# Shaping a minibinder for the transcriptional repressor SdpR

A tryptophan, next to a methionine and a turn away from a phenylalanine, marks the site on SdpR covered by this 68-residue, two-helix minibinder.

Target sequence: MAPSLDTIFAALSDPTRRAILTMLLEDDMAVTDVAEPFEMSLAAISKHLVILANAGLIAQEKRGRVKWCKLQPDALREASVWMQGFGQFEAINLDAFERFLETELAPADLPGPDEEPGEEASGR

Starting binder: SVQPYLDRLFEKAAPVYDYAAELRAKLKSGEKLTAEDIAEFMRRFNAFKAALDDLIEAIDEALARRNN

Computed backbone of the complex, before any changes:
Amino acid sequence: MAPSLDTIFAALSDPTRRAILTMLLEDDMAVTDVAEPFEMSLAAISKHLVILANAGLIAQEKRGRVKWCKLQPDALREASVWMQGFGQFEAINLDAFERFLETELAPADLPGPDEEPGEEASGR
Amino acid sequence: SVQPYLDRLFEKAAPVYDYAAELRAKLKSGEKLTAEDIAEFMRRFNAFKAALDDLIEAIDEALARRNN
């Protein structure tokens, strides 16, 4: 399974989602508890949690009647393993490198070189 | 906190995406990629991987502390 770097980075590009992950480093949390510090509706927080789950960065589990969120670094580990196994291009067919360029690292949804890093909304 | 690791990850990712776009443009114009092009890409790619590995390590250490 190819790692989804673009999906991971799109998920991490939002300050709210980064804050959620930071909170989950400290402890697993019930979905309602995740929403509290942000003063957002549960529906708004749920959309963020779906994005994180689809990127493989969190898992949601029912524990009794309560749905819990936990940090899940599996997607990051899979991406790292894929990057490590990505071959020596000097010995690799140029077609393989070109295919990689066309299918991975697409320019969509990542802060571009023409923009400041997106998470620092500096208006100065 | 994990924030500095995330910041560094994005800092290292951007040059990889930029260079990939540059190389794609080069191919589209009919130019050949050189060994130096590939080497520069790999230098950036490996720096990006190192930043990812640092983030993973920071996450693993934080989770381990929770279990002790």

All structures here are modeled, so every effect on binding is a prediction, not a measurement. Each step alters the baseline, the best design so far. Swap positions always refer to the binder.

## F to I at position 45, R to F at position 66

Q: What happens when helix 2 takes these two hydrophobic replacements?

A: Predicted binding is reduced, and the start remains the baseline. Binder F45 touches target W82, M83 and F86, while isoleucine reaches only F86. Binder F66 lies against target L25, E26 and D27, but lacks arginine's salt bridge to D28 and hydrogen bond to the L24 backbone. Either loss could matter.

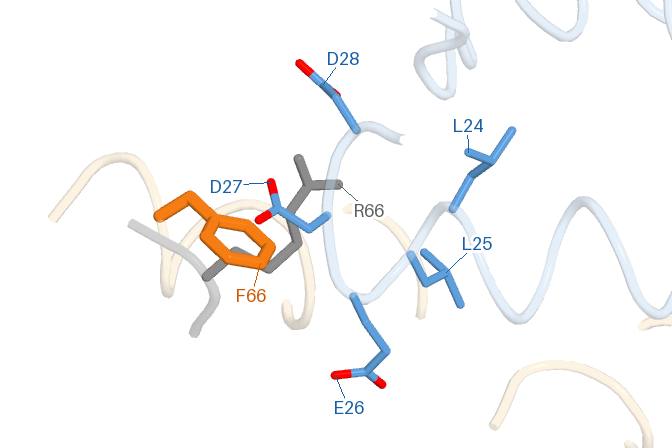
R to F at position 66, with the old side chain gray, the new one orange and target L24 through D28 blue. Throughout, dashed lines are the polar contacts of just the one model drawn; only those that persist from model to model count as bonds in the text.

## L to F at position 6, I to F at position 38

Q: How does a new aromatic ring in each helix fare?

A: The pair is predicted to boost binding, and both swaps enter the baseline. Binder F38 keeps target F89 and F97 and adds E90, A91 and L94. Binder F6 keeps target R18 but leaves L12. The broader coverage at position 38 is a plausible cause, though neither swap is tested alone.

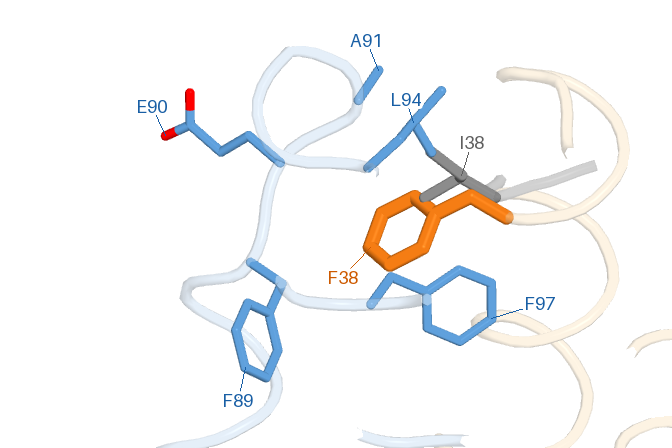
I to F at position 38, with target F89, E90, A91, L94 and F97.

## Y to L at position 17, F to M at position 38

Q: Can nonaromatic side chains stand in for these rings?

A: This variant comes out behind in the prediction and is set aside. In helix 1, binder Y17 hydrogen-bonds to target D6 and touches F9, L105 and L110; leucine retains only L110. Binder M38 loses target F89. Both replacements are hydrophobic, so shape or the hydrogen bond may be what is missing.

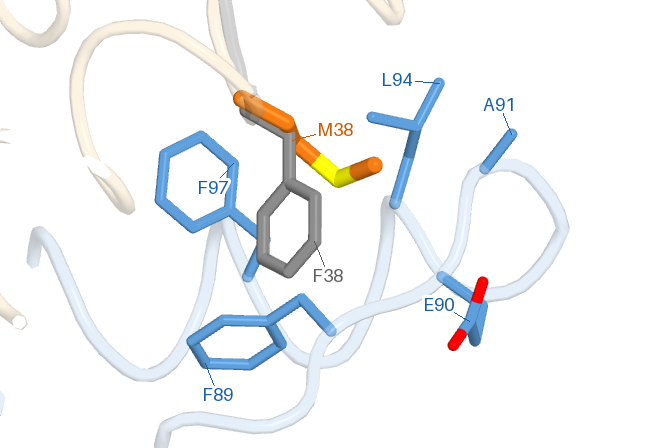
F to M at position 38, with target F89, L94 and F97.

## A to E at position 13, F to L at position 38, I to V at position 56

Q: What follows from adding a charge to helix 1 and trimming helix 2?

A: The combination is expected to hurt, so the baseline stands. Binder E13 meets target F9 as alanine does, putting a charge beside a nonpolar ring. Binder L38 loses target A91, and binder V56 keeps target L76 but loses R77. Thinner packing and the charge could both contribute.

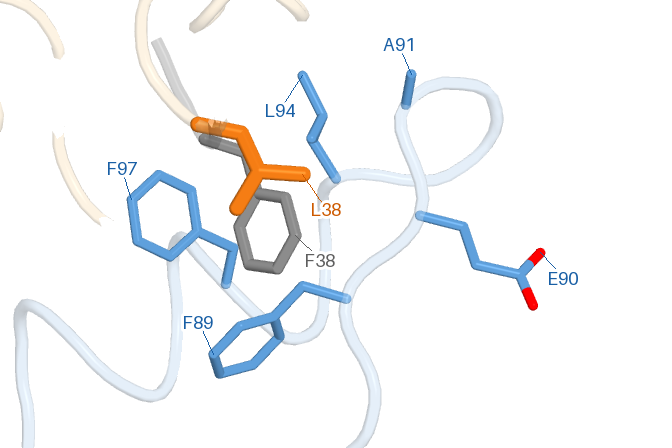
F to L at position 38, with target F89, A91, L94 and F97.

## F to Y at position 6, R to M at position 66

Q: How do these swaps near opposite ends of the chain fare?

A: They are predicted to diminish binding and are not kept. Binder Y6 still rests against target R18. Binder M66 touches only target E26, giving up the D28 salt bridge and the L24 backbone bond. As with phenylalanine there, a neutral side chain seems less suited to this acidic stretch.

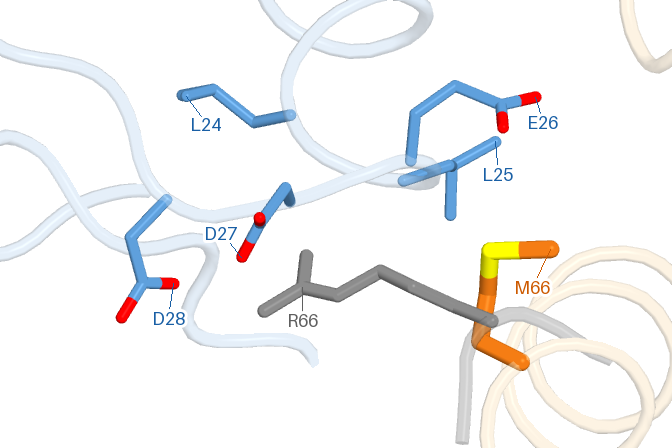
R to M at position 66, with target L24 through D28.

## F to G at position 41, I to R at position 59

Q: What if helix 2 sheds one side chain and gains a charge?

A: The step is predicted to be damaging, leaving the baseline in place. Binder F41 sits among target F86, F97, F100 and L105, whereas glycine only grazes F86. Binder R59 loses isoleucine's contact with target L25 and finds no lasting partner. The binder shifts, and a new salt bridge from its D7 to target R18 apparently cannot compensate.

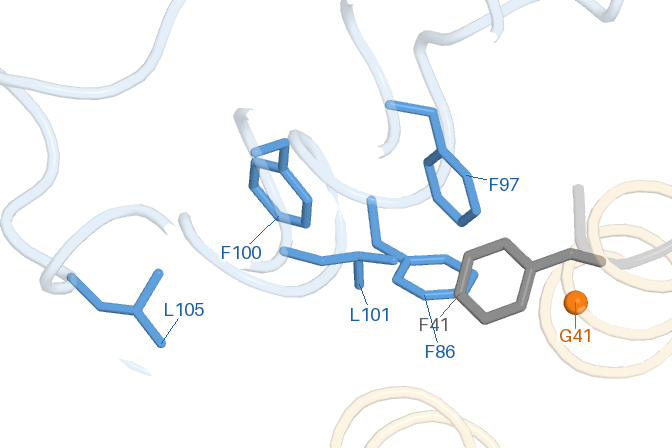
F to G at position 41, with target F86, F97, F100 and L105.

## Q to E at position 3, F to Q at position 6, Y to N at position 17

Q: How do polar replacements suit the opening loop and helix 1?

A: Predicted binding is sharply reduced, and none is kept. Binder E3 loses a faint contact with target R18, which binder Q6 still reaches. Binder N17, probably too short, holds none of tyrosine's partners. That is the most visible loss, though the swaps cannot be separated.

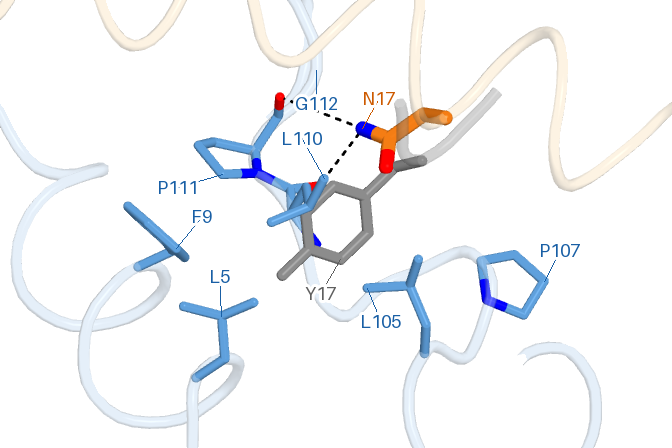
Y to N at position 17, with target L5, F9, L105 and L110.

## Y to I at position 17, A to Y at position 20

Q: Can the tyrosine move one turn along helix 1?

A: The move comes out far behind in the prediction and is dropped. Binder I17 touches only target F9, while binder Y20 trades target L105 for L101 and E104. Binder R24 also loses hydrogen bonds to the target backbone at E104 and L105, perhaps because the new ring crowds it.

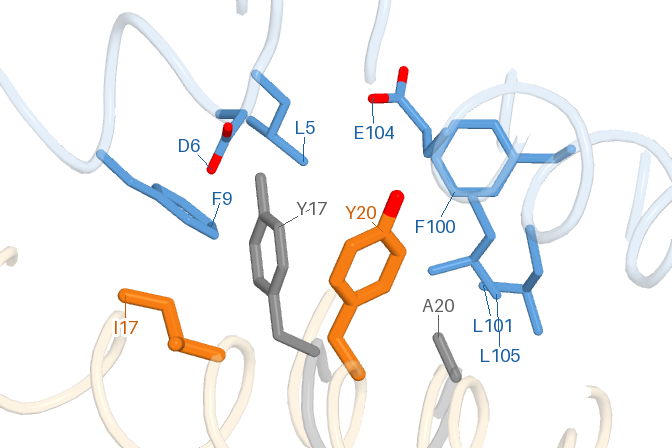
Y to I at position 17 and A to Y at position 20, with target D6, F9, L101, E104 and L105.

## D to E at position 53, D to A at position 60

Q: What comes of replacing two aspartates in helix 2?

A: This is expected to hurt binding, so both aspartates stay. Binder D53 hydrogen-bonds to target S80, which the longer glutamate merely brushes despite having the same charge. Binder A60 cannot form aspartate's salt bridge with target R77. One or both polar links probably matter.

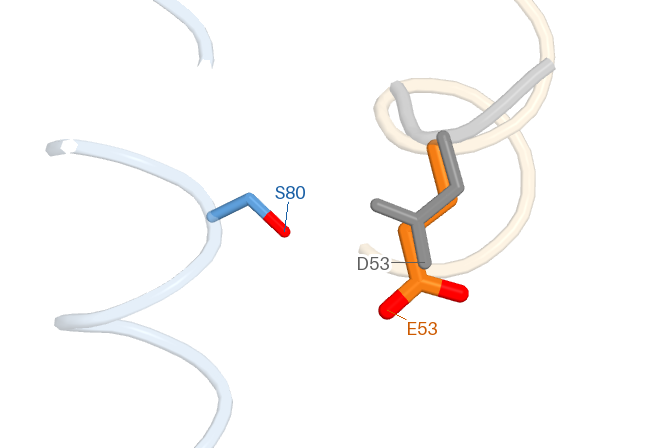
D to E at position 53, with target S80.

## F to Y at position 6, L to V at position 33

Q: How does this tyrosine fare alongside a smaller residue in the connecting loop?

A: Predicted binding is essentially unchanged, and the baseline stays. Binder Y6 retains target R18. Binder V33 retains target F97 and E98, adding a hydrogen bond from its backbone to E98. This suggests that the earlier setback involving binder Y6 owes more to losing R66.

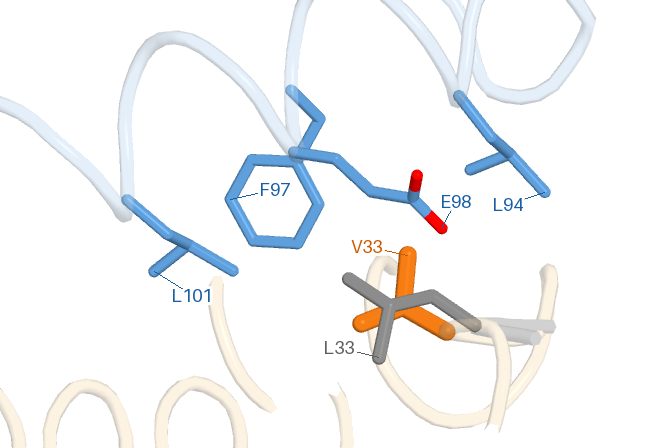
L to V at position 33, with target L94, F97, E98 and L101.

## V to Y at position 2, F to Y at position 41

Q: What do tyrosines do in the opening loop and helix 2?

A: Together they are predicted to diminish binding, and neither is adopted. Binder Y2 keeps target L25 but loses T22. Binder Y41 keeps target F97 but loses F86, F100 and L105, possibly because a hydroxyl fits poorly in that nonpolar cluster.

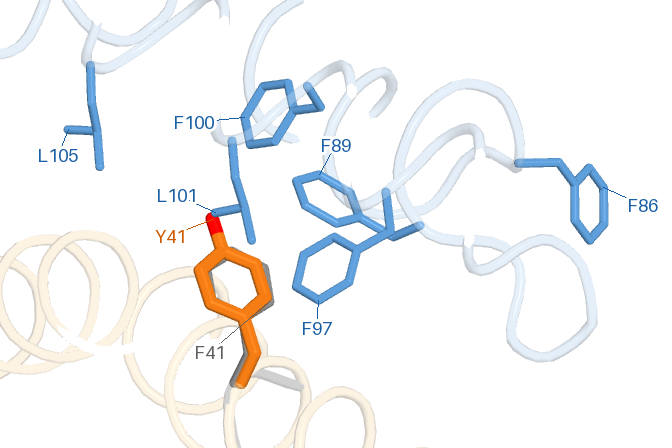
F to Y at position 41, with target F86, F97, F100 and L105.

## K to R at position 49, L to Y at position 52, L to V at position 63

Q: How does helix 2 respond to two larger side chains and a smaller one?

A: The trio is predicted to be very damaging and is discarded. Binder R49 loses lysine's hydrogen bonds to target S80 and Q84. Binder Y52 bonds to the target L76 backbone and reaches M83 but leaves A79, perhaps being too bulky. Binder V63 loses target P73 and only skims L25 and L71.

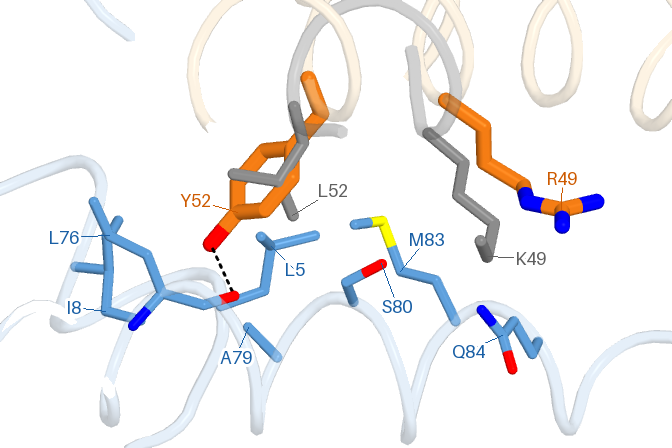
L to Y at position 52 and K to R at position 49, with target L76, A79, S80, M83 and Q84.

## A to G at position 13, A to E at position 35, M to V at position 42

Q: What results from a smaller residue in each helix plus a glutamate in helix 2?

A: The set is predicted to be advantageous and becomes the baseline. Binder E35 reaches target I92, where alanine only brushes A91 and L94. Binder V42 keeps target F86, while binder G13 nearly loses target F9. Elsewhere, binder F6 gains target T22 and L71, but other contacts disappear, so no single cause stands out.

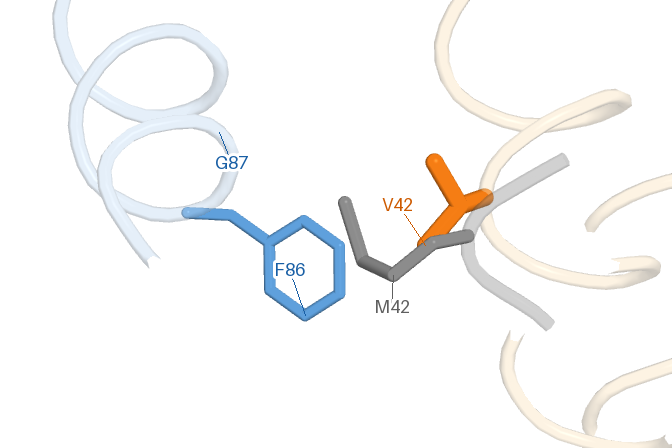
M to V at position 42, with target F86 and G87.

## A to G at position 20, K to L at position 49

Q: What if helix 1 loses a methyl group and helix 2 a charge?

A: The pair is predicted to be tolerated, with no gain to carry forward. Binder G20 gives up target L105 and just brushes L101. Binder L49 keeps target M83 and Q84 and adds S80, suggesting that leucine can substitute for lysine's hydrocarbon stem.

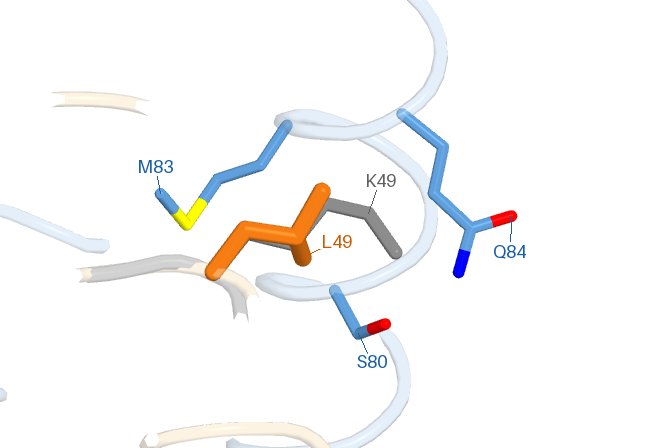
K to L at position 49, with target S80, M83 and Q84.

## F to L at position 6, Y to F at position 17, F to L at position 45

Q: How does paring down three aromatic residues play out?

A: Predicted binding is greatly reduced, so the baseline holds. Binder L6 loses target T22 and L71. Binder F17 stays against target D6 but has no hydroxyl to bond with it. Binder L45, like isoleucine earlier, misses target W82. These losses may add up.

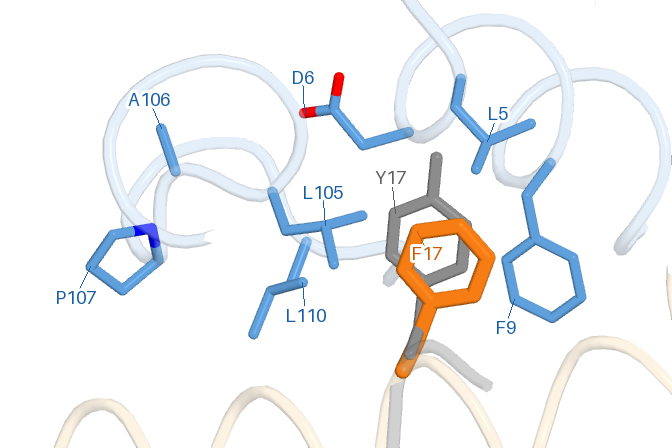
Y to F at position 17, with target L5, D6, F9 and L105.

## F to Y at position 10, A to G at position 20

Q: What happens when helix 1 gains a hydroxyl and loses a methyl group?

A: The variant comes out about level in the prediction, and the baseline is retained. Binder Y10 keeps phenylalanine's contacts with target F9, L12, S13 and R18, so there seems to be room for the hydroxyl. Binder G20 again gives up target L105.

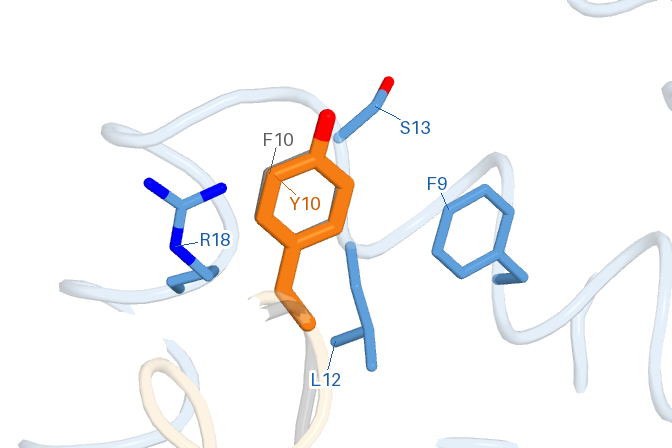
F to Y at position 10, with target F9, L12, S13 and R18.

## What SdpR wants from a binder

The best design in the series comes out far ahead of the start in the prediction. It carries L to F at position 6, A to G at position 13, A to E at position 35, I to F at position 38 and M to V at position 42.

Final binder: SVQPYFDRLFEKGAPVYDYAAELRAKLKSGEKLTEEDFAEFVRRFNAFKAALDDLIEAIDEALARRNN

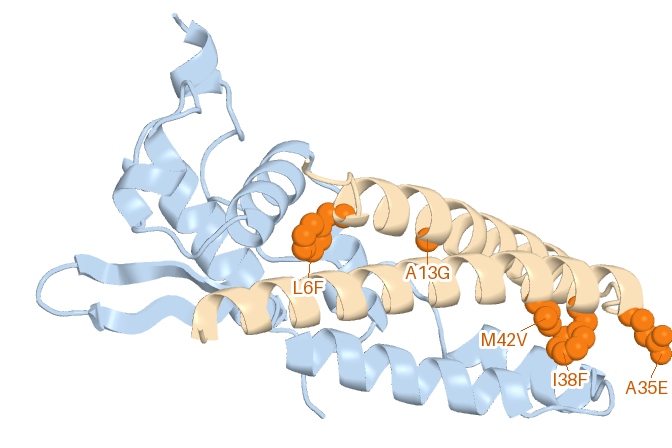
The final complex, with the target pale blue, the binder pale orange and side chains that differ from the start as orange spheres.

Because swaps come in groups, preferences at single positions are inferences. The predictions favor phenylalanines at binder positions 38, 41 and 45, facing the hydrophobic surface around target W82, F86 and F97. They also favor a ring at position 6 and tyrosine at 17, which combines packing with a hydrogen bond to target D6.

Along helix 2, the favored pattern keeps aliphatic binder L52, I56, I59 and L63. It pairs binder D53 with target S80, binder D60 with target R77, and binder R66 with target D27 and D28.

Binder Y10, G20, V33 and L49 appear tolerated in the combinations tried. The predictions argue against shrinking the central rings, replacing binder Y17, adding a hydroxyl at position 41 or bulk at 49 and 52, and removing the charges at 60 and 66.